The starting design was an antibody Fv modelled against a thermonuclease family protein from Alphaproteobacteria. All structures here were predicted, and effects on binding were read from scores of those models rather than from experiments.

Target: MSFSWAKWLAIAALLAAPVGAFADSDHIIGVANVIDGDTIKIHDQRIRLHGIDAPESSQECHRRDGAAWGCGRQAALALRELIGQRPVTCVRQYADRYGRIVGVCSMGGNDINAWLVANGWAVAYRRYSSDYVGAETVARVSGLGIWSGEFVMPWEWRREKRSQIRVHTERRGELPAH

Starting design: VH: QVQLQESGPGLVKPSETLSLTCTVSGGSVSTRNSLWGWIRQPPGKGLEWIGSISSSGNTSYNPSLKSRVTISVDTSKNQFSLKMNSMTAADTAVYYCARIQSPDDDDDDDDDDDVIGYWGQGTLVTVSS VL: QSALTQPPSVSGAPGQRVAISCTGSSANSGLLPDIHWYQQLPRTAPKLLIYGEDNRASGVPDRFSGSQSGTSASLVITGLQPEDEADYFCQSYNLRLGQEVFGTGTKVTVL

Predicted starting complex, target first:
């Protein structure tokens, strides 16, 4: 039985069985489960999308007429629709504080991180990277997604939630839950 | 609520291995989105992070100590531990165990606001012959 | 390794205002935005005092406040009390280096 295609993977396999493209330590490949608008899971590995920040799952945005809409839920749905059942390739950039992978993910050679920002489903997270500032400008100028009305930046939304929890705890005399 | 207590020897001879254990009560060492850390403070000096371990077993270490430090978790005893080889007099310090977590315990948060919310009382380890 | 810079000490009379700076440098590139503050009373463990931009931990009097701009932060104590005499540390996480980073520490003395 010849095993000639192993040369194509350039993998130093000790087991003689191919693991396929999944064995590359810098690349994580597979069908993804969408956790939220900037987080996916492949093979039990949680991957945070590098350099972008999507509305929180409970976050709402406002249309120009003031009507609220679930922009956090819609960002997650947009990502799920984009991916479908196709394999996603994520390239590890670094690990966060918990050792969770932070990556640039693509499908068919198209950068998913960039797509989310360019279509107004996430903002460039400038504190971490300037890579997606250009994509954000396109979405903002075109009035796409969250840029079609008014919204609070996702990091501002998180800060506001923390302040509300602190004020509520102080007024009731309760210790914060952890 | 969560409480942390260090245990282990107060005196270690030069070149020997320090072994400390932190017992977690009022909570679980397996709690998601928590880091379990070790921090030391030489007498009269500042705080130095030694390393952390996540509930999933991922470790991170201070690069200056990495070659001689191991942190581990024992879920059956609800404990995590520090092992530090090749101790010298420069390692004399108060050693704290700690829990790092979101201040509002929201596991959907980015980790940019995580705090050292719980500290053990500290244990002095003296390295002397 | 690359500690955040704090003044070694500050002092004030009871009732006065003191401020403690916490400053990152170019050597601290990659710090997370939030800088947290801890109080260490004599012979005790540190405890969380201020987190994020200006969130007080449970039980912390409102005379303690924080502010932040870029990689620099300030802890302010108004109405200084004798029990505020302690060491104060700022802290953040450096994402580039993968490290928890503490400030050099500031001793507050009440005159």
């Amino acid at each position: 039985m010849s095993f000639s295609w192993a040369k194509w993977l350039a993998i130093a396999a000790l087991l003689a069985a191919p693991v396929g493209a999944f064995a590359d330590s810098d690349h994580i490949i597979g069908v993804a489960n969408v956790i939220d608008g900037d987080t996916i899971k492949i093979h039990d590995q949680r991957i945070r999308l590098h350099g972008i920040d999507a509305p929180e799952s409970s976050q709402e945005c406002h249309r120009r007429d003031g009507a609220a809409w679930g922009c956090g839920r819609q960002a997650a749905l947009a990502l799920r629709e984009l991916i479908g059942q196709r394999p996603v390739t994520c390239v590890r950039q670094y690990a966060d504080r918990y050792g969770r992978i932070v990556g640039v993910c693509s499908m068919g050679g198209n950068d998913i991180n960039a797509w989310l920002v360019a279509n107004g489903w996430a903002v460039a997270y400038r504190r971490y990277s300037s890579d997606y500032v250009g994509a954000e400008t396109v979405a903002r100028v075109s009035g796409l997604g969250i840029w079609s009305g008014e919204f609070v930046m996702p990091w501002e939304w998180r800060r506001e939630k923390r302040s509300q929890i602190r004020v509520h705890t102080e007024r009731r005399g309760e210790l914060p839950a952890h | 609520q969560v409480q942390l207590q260090e245990s282990g020897p107060g005196l270690v001879k030069p070149s020997e291995t320090l072994s400390l254990t932190c017992t977690v009560s009022g909570g679980s060492v397996s709690t998601r989105n928590s880091l379990w850390g070790w921090i030391r403070q030489p007498p009269g000096k500042g705080l130095e992070w030694i390393g952390s371990i996540s509930s999933s077993g991922n470790t991170s270490y201070n690069p200056s100590l990495k070659s001689r430090v191991t942190i581990s978790v024992d879920t059956s005893k609800n404990q995590f531990s520090l092992k530090m080889n090749s101790m010298t007099a420069a390692d004399t310090a108060v050693y704290y165990c700690a829990r790092i977590q979101s201040p509002d315990d929201d596991d959907d948060d980015d980790d940019d606001d995580d705090v050292i919310g719980y500290w053990g009382q500290g244990t002095l380890v003296t390295v002397s012959s | 390794q690359s500690a955040l810079t704090q003044p070694p000490s500050v002092s004030g009379a009871p009732g006065q205002r003191v401020a403690i700076s916490c400053t990152g440098s170019s050597a601290n590139s990659g710090l997370l935005p939030d800088i947290h503050w801890y109080q260490q009373l004599p012979r005790t463990a540190p405890k969380l005092l201020i987190y994020g931009e200006d969130n007080r931990a449970s039980g912390v009097p409102d005379r303690f406040s924080g502010s932040q701009s870029g990689t620099s932060a300030s802890l302010v104590i108004t109405g200084l009390q004798p029990e505020d005499e302690a060491d104060y540390f700022c802290q953040s996480y450096n994402l580039r280096l993968g490290q928890e980073v503490f400030g050099t520490g500031t001793k507050v003395t009440v005159l």

Numbering runs sequentially along each chain. Binder residues carry HC or LC, for heavy or light chain, and unmarked residues are the target's.

The aspartate-rich HC CDR3 reached from the target's Arg97–Tyr98 loop to a helix bearing Arg158 and Arg162. HC CDR1 also rested on that loop, while the LC touched Tyr94, Arg127 and Tyr128 and formed salt bridges with Arg97, Arg159 and Arg162. Each variant was compared with its parent, the best design up to that point.

## Variant 1

The edits were HC D106Y/D111S and LC P33D/D34P. HC Asp106 had no steady contact, and HC Asp111 hydrogen-bonded to Arg97 but sat near the like-charged Asp96. LC Pro33 lay against Arg127, and LC Asp34 paired with Arg162.

The variant was far superior by the score and became the parent. HC Tyr106 packed against Lys161, Arg162 and Ile165, while HC Ser111 kept a backbone hydrogen bond to Arg97. LC Asp33 gained a salt bridge to Arg97 and a hydrogen bond to Tyr128, and LC Pro34 took over the Arg127 contact. Added packing and better-placed charge probably both helped.

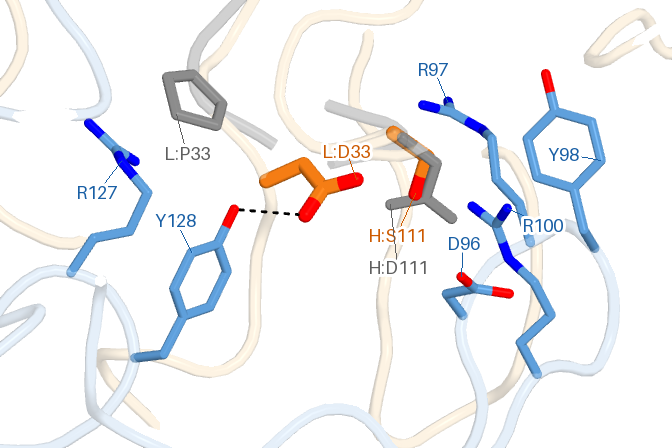
HC D111S and LC P33D near Asp96, Arg97 and Tyr128, with old side chains gray, new ones orange and target residues blue. Each close-up shows one of several predicted models, with close polar atoms joined by dashes; the discussion ignores those that don't recur across predictions.

## Variant 2

HC Y106D/D112Y was combined with LC G52N. HC Tyr106 lay on the helix, HC Asp112 bonded to Tyr125 and Arg158, and LC Gly52 grazed Arg159.

The calculation strongly disfavored this variant. HC Tyr112 packed among Arg48, Tyr125 and Tyr128 but made no salt bridge, and HC Asp106 only brushed Lys161. The lost helix packing and charge pairing plausibly outweighed the new contacts.

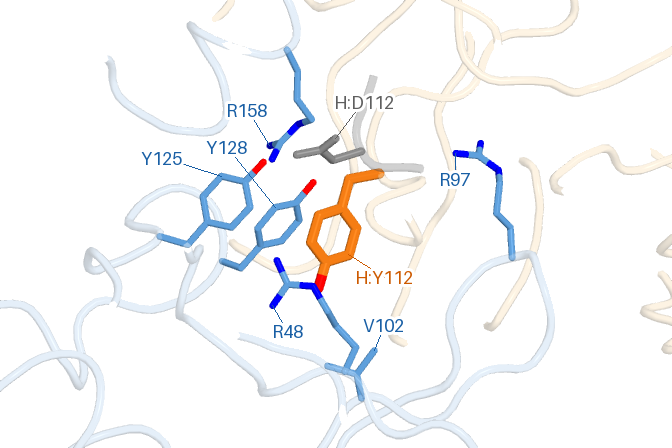
HC D112Y with Arg48, Tyr125, Tyr128 and Arg158.

## Variant 3

HC L35D and LC D33K/L95I altered the surroundings of Arg97. HC Leu35 packed against Arg97 and Tyr98, LC Asp33 paired with Arg97, and LC Leu95 touched Tyr94, Asp96 and Tyr128.

By the model, the variant was much less likely to bind, and it could not be placed reliably. A lysine facing Arg97 could be repulsive, though that remains conjecture.

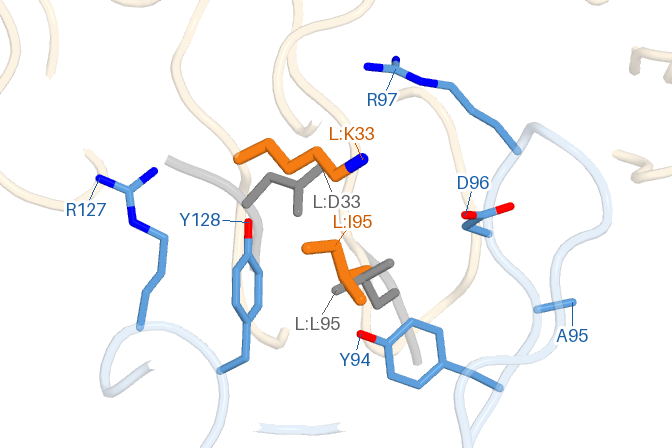
LC D33K/L95I with Tyr94, Arg97 and Tyr128.

## Variant 4

Next came HC P103S/D114N and LC G30Y/L32Y. HC Pro103 rested on Arg162, HC Asp114 touched Arg97 and hydrogen-bonded to Tyr98, and both LC residues skimmed Arg127 and Tyr128.

A far weaker binder was expected, with no dependable pose. The tyrosines may have crowded the Arg127 loop, or losing proline may have loosened HC CDR3.

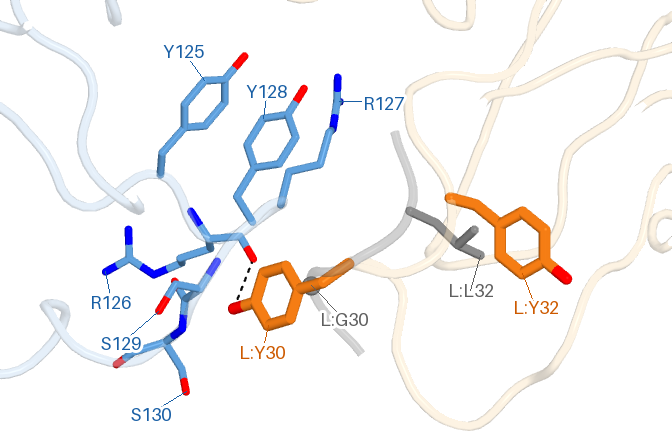
LC G30Y/L32Y beside Arg127 and Tyr128.

## Variant 5

This variant carried HC N33Y/D109E and LC G30V/D33F. HC Asn33 and HC Asp109 made backbone hydrogen bonds with Tyr98 and Arg100, respectively. LC Gly30 grazed the Arg127 loop, and LC Asp33 bonded to Arg97 and Tyr128.

It was far inferior by the score, and its placement was uncertain. Phenylalanine cannot supply the polar bonds of LC Asp33, which is one possible cause.

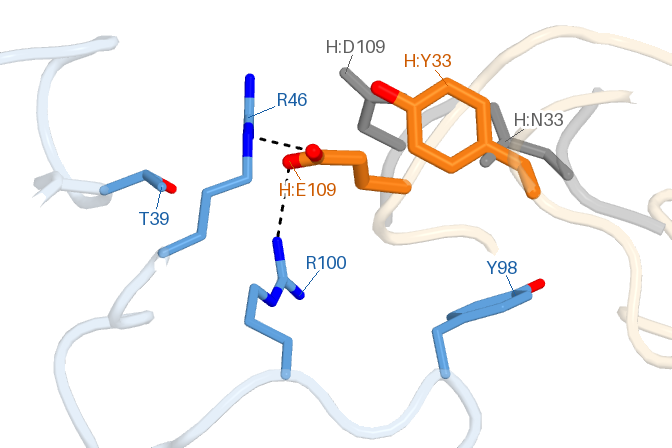
HC N33Y/D109E with Arg46, Tyr98 and Arg100.

## Variant 6

HC Y106F removed the hydroxyl from the ring lying on the helix, and LC L31Q replaced a leucine that touched Tyr94.

The calculation disfavored the pair. HC Phe106 retained Arg162 and Ile165 but lost Lys161, while LC Gln31 left Tyr94. Either loss of packing could account for the decline.

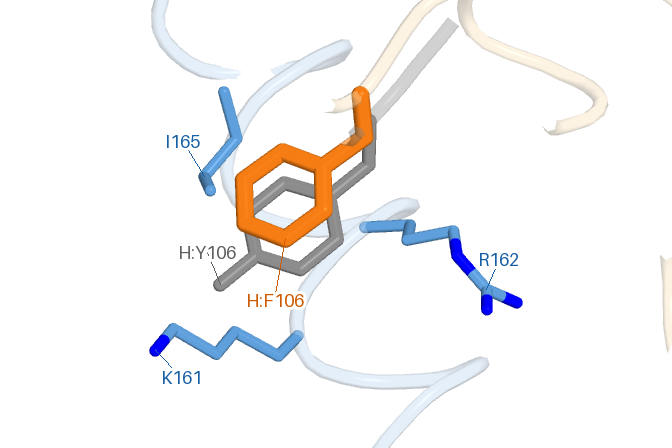
HC Y106F against Lys161, Arg162 and Ile165.

## Variant 7

HC S60L and LC N55E changed CDR2 in both chains. HC Ser60 had no steady partner, and LC Asn55 only brushed Arg159.

This variant was expected to be a stronger binder and became the parent. HC Leu60 packed against Arg97, and LC Glu55 formed salt bridges with Arg159 and Arg162, although HC CDR3 gave up bridges to those arginines. Glutamate's charge and reach seem suited to this basic helix, but the leucine may share the credit.

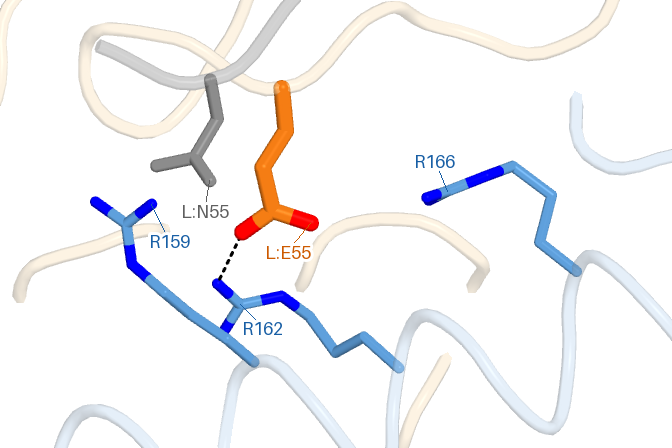
LC N55E facing Arg159, Arg162 and Arg166.

## Variant 8

HC D108S/I116F changed an aspartate that grazed Arg158 and an isoleucine with no steady target contact.

The score was essentially unchanged, so the parent stayed. HC Ser108 still grazed Arg158 and HC Phe116 found no partner, suggesting that both positions were peripheral.

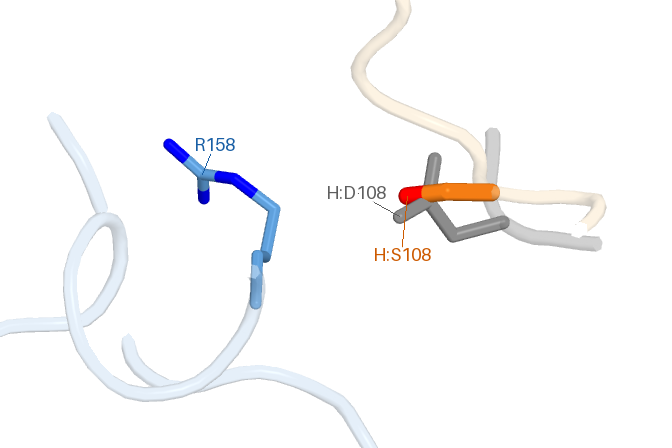
HC D108S near Arg158.

## Variant 9

HC D105G was paired with LC Y93F. HC Asp105 had no steady contact, whereas LC Tyr93 packed along Ala95 to Arg97 and hydrogen-bonded to the backbone there.

The model rated binding about as likely as before, and the parent was kept. LC Phe93 lost the hydrogen bonds but stayed against Asp96 and Arg97, so the ring apparently mattered more than its hydroxyl.

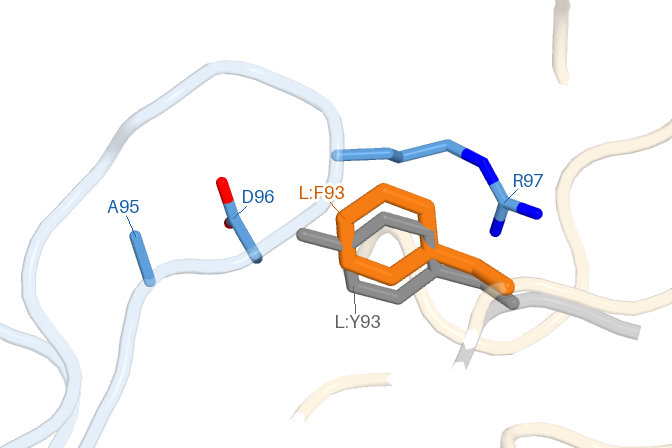
LC Y93F along Ala95, Asp96 and Arg97.

## Variant 10

The edits were HC D108E/D109T and LC S92D. HC Asp108 and LC Ser92 lightly touched Arg158 and Arg97, respectively. HC Asp109 lay against Arg46, near Asp36, and made a backbone hydrogen bond with Arg100.

The result was inferior by the score. HC Glu108 drifted toward Glu56 and Ser58, HC Thr109 held no steady contact, and the LC Asp33 bridge to Arg97 disappeared. LC Asp92 still only grazed Arg97 and may have disturbed that pairing.

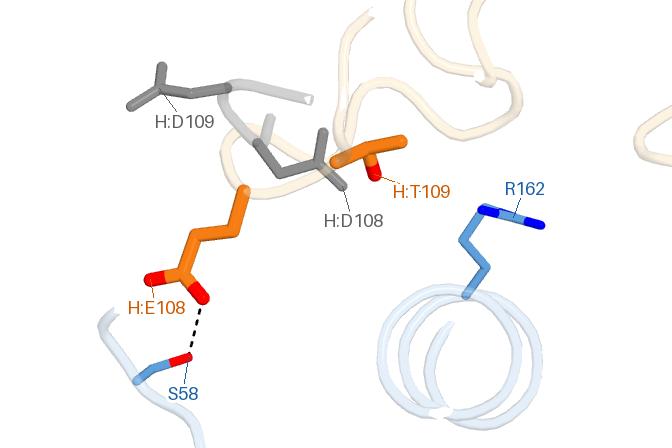
HC D108E/D109T with Ser58 and Arg162, the old binder laid onto the new pose.

## Variant 11

HC T31S/D112E accompanied LC Y93F. HC Thr31 had no steady contact, HC Asp112 hydrogen-bonded to Tyr125, and LC Tyr93 lay along Ala95 to Arg97.

The calculation had no clear preference, leaving the parent in place. HC Glu112 kept its hydrogen bond, packed against Tyr125 and paired with Arg158. These gains may have offset the lost hydrogen bonds of LC Tyr93, or both changes were minor.

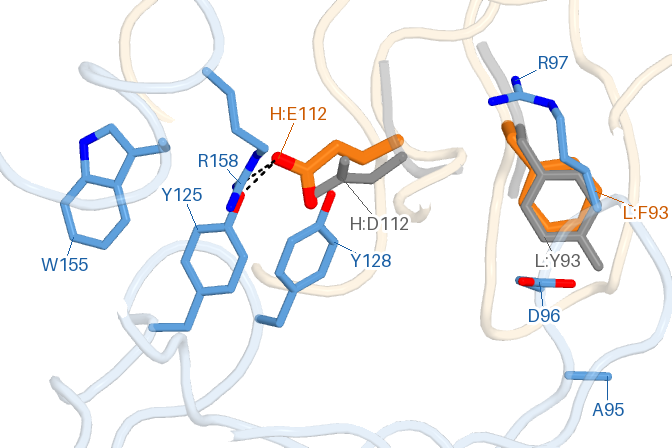
HC D112E and LC Y93F with Asp96, Arg97, Tyr125 and Arg158.

## Variant 12

HC N58I replaced a hydrogen-bonding partner of the Tyr98 backbone, and LC G98S changed a residue without steady contact.

Predicted binding was about level, and neither edit was kept. HC Ile58 merely brushed Tyr98 and Gly99, and LC Ser98 brushed Ala95. The lost hydrogen bond seemed dispensable.

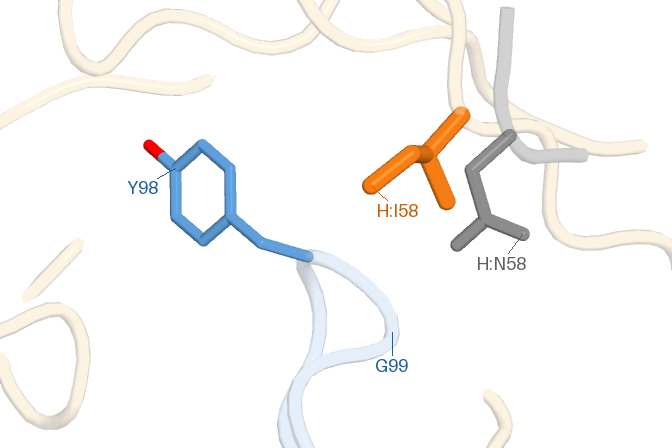
HC N58I beside Tyr98 and Gly99.

## Variant 13

HC D104L/D109W replaced aspartates with hydrophobic residues. HC Asp104 paired with Arg166, and HC Asp109 touched Arg46 and Arg100.

The variant scored much like the parent, which was retained. HC Leu104 packed against Arg162, Ile165 and Arg166, while HC Trp109 only skimmed Arg100. Packing on the helix may have compensated for the lost polar contacts.

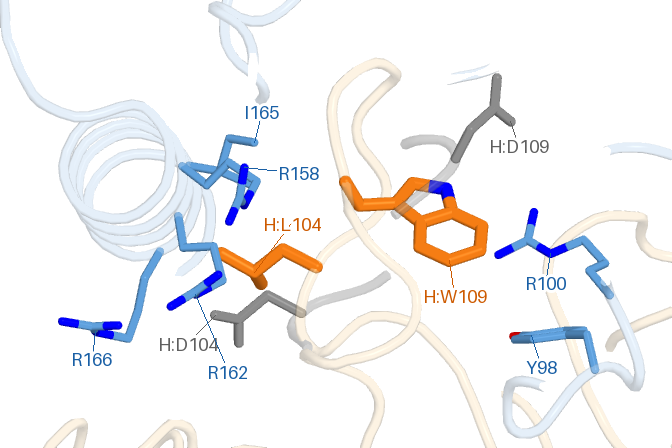
HC D104L/D109W with Arg100, Arg162, Ile165 and Arg166, the old binder laid onto the new pose.

## Variant 14

HC D108S/D112E and LC Y93F recombined earlier edits. HC Asp108 grazed Arg158, HC Asp112 bonded to Tyr125, and LC Tyr93 bonded to the Ala95 and Asp96 backbone.

The calculation favored this combination, and it became the parent. HC Glu112 again engaged Tyr125 and Arg158, despite lying near Asp53, and LC Phe93 kept its ring against Asp96 and Arg97. HC Asp109 no longer sat close to Asp36, perhaps easing repulsion. Each edit had appeared in a neutral variant, so the contacts do not fully explain the gain.

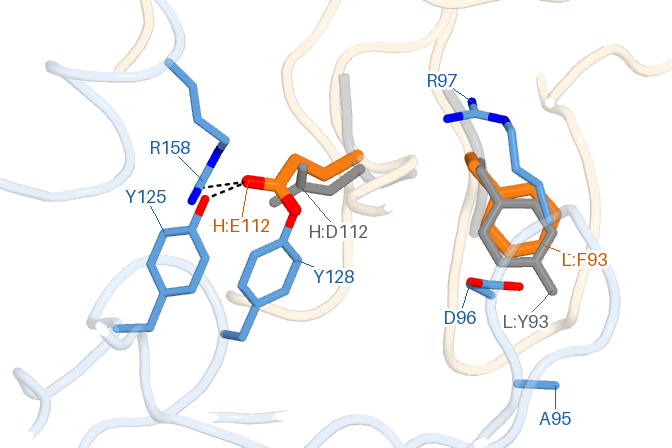
HC D112E and LC Y93F with Asp96, Arg97, Tyr125 and Arg158.

## Variant 15

In HC N58I/D113Y, the old asparagine now only brushed Tyr98, while the aspartate formed a salt bridge with Arg162.

The model found binding much less likely. HC Ile58 packed against Tyr98 and HC Tyr113 hydrogen-bonded to Arg162, but HC Asp110 lost its bridges to Arg48 and Arg158. Since HC N58I had been tolerated earlier, D113Y is the likelier cause.

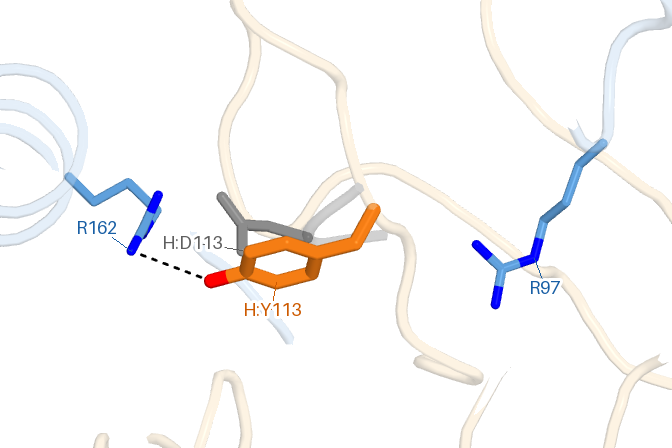
HC D113Y with Arg97 and Arg162.

## Variant 16

HC L35I joined LC G30H/D33P/L95P. HC Leu35 lay against Arg97 and Tyr98, and LC Gly30 skimmed the Arg127 loop. LC Asp33 bonded to Arg97 and Tyr128, and LC Leu95 touched Tyr94 and Tyr128.

This variant was expected to be a much weaker binder. HC Ile35 preserved its packing, but LC His30 and LC Pro33 made no steady contact, and LC Pro95 kept only Tyr94. The LC's loosened hold on Arg97 and Tyr128 probably contributed.

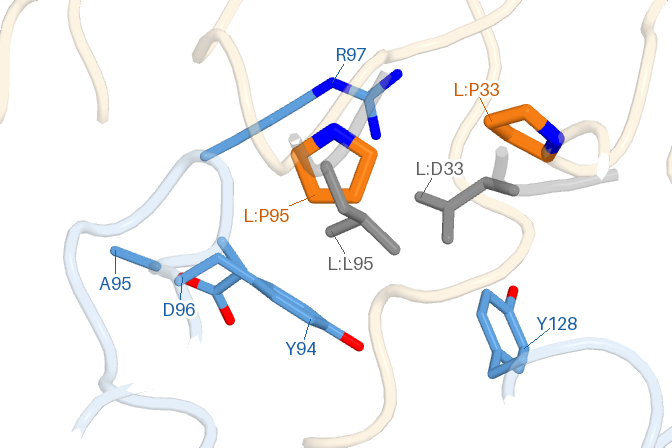
LC D33P/L95P with Tyr94, Arg97 and Tyr128.

## Variant 17

The edits were HC L35E/D109K and LC L95V. HC Leu35 covered Arg97 and Tyr98, HC Asp109 touched Arg46 and Arg100, and LC Leu95 met Tyr94 and Tyr128.

The variant was strongly disfavored by the calculation and gave no trustworthy pose. Lysine among arginines and reduced hydrophobic packing are both plausible liabilities.

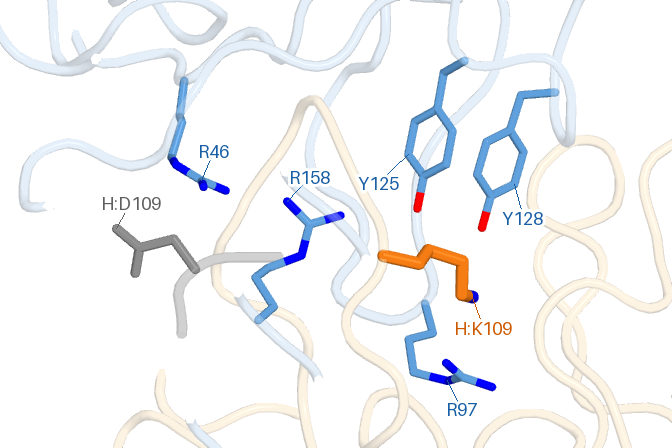
HC D109K with Arg46, Arg97 and Arg158, the variant laid onto the earlier design's pose.

## What the predictions favor

Variant 14 was the best overall, far superior to the start by the score, with a confidently predicted interface. It carried HC S60L/D106Y/D108S/D111S/D112E and LC P33D/D34P/N55E/Y93F.

Final design: VH: QVQLQESGPGLVKPSETLSLTCTVSGGSVSTRNSLWGWIRQPPGKGLEWIGSISSSGNTLYNPSLKSRVTISVDTSKNQFSLKMNSMTAADTAVYYCARIQSPDDYDSDDSEDDVIGYWGQGTLVTVSS VL: QSALTQPPSVSGAPGQRVAISCTGSSANSGLLDPIHWYQQLPRTAPKLLIYGEDERASGVPDRFSGSQSGTSASLVITGLQPEDEADYFCQSFNLRLGQEVFGTGTKVTVL

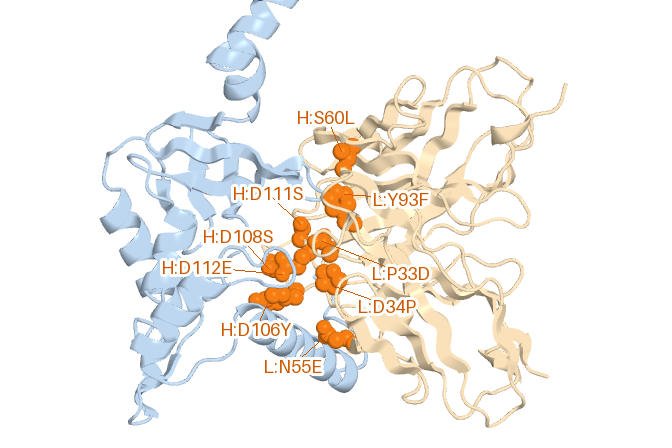
The final complex, with the target pale blue, the binder pale orange and side chains that differ from the start as orange spheres.

The predictions favor acidic side chains aimed at this target's arginines: LC Asp33 and Glu100 at Arg97, HC Asp110 and Glu112 at Arg158, and HC Asp113 and LC Glu55 at Arg162. Beside the target's Asp96, they favor a design with a small neutral residue, HC Ser111.

They also favor packing around those charges, with HC Tyr106 on the helix, HC Leu35 on Arg97 and Tyr98, an aromatic ring at LC 93, and LC Leu31 and Leu95 on Tyr94.

The changes to avoid appear to be replacing LC Asp33, putting charge at HC 35, swapping HC 112 or 113 for tyrosine, and adding lysine near the arginines. Because edits always came in groups, these preferences are inferences from combinations, and real binding remains untested.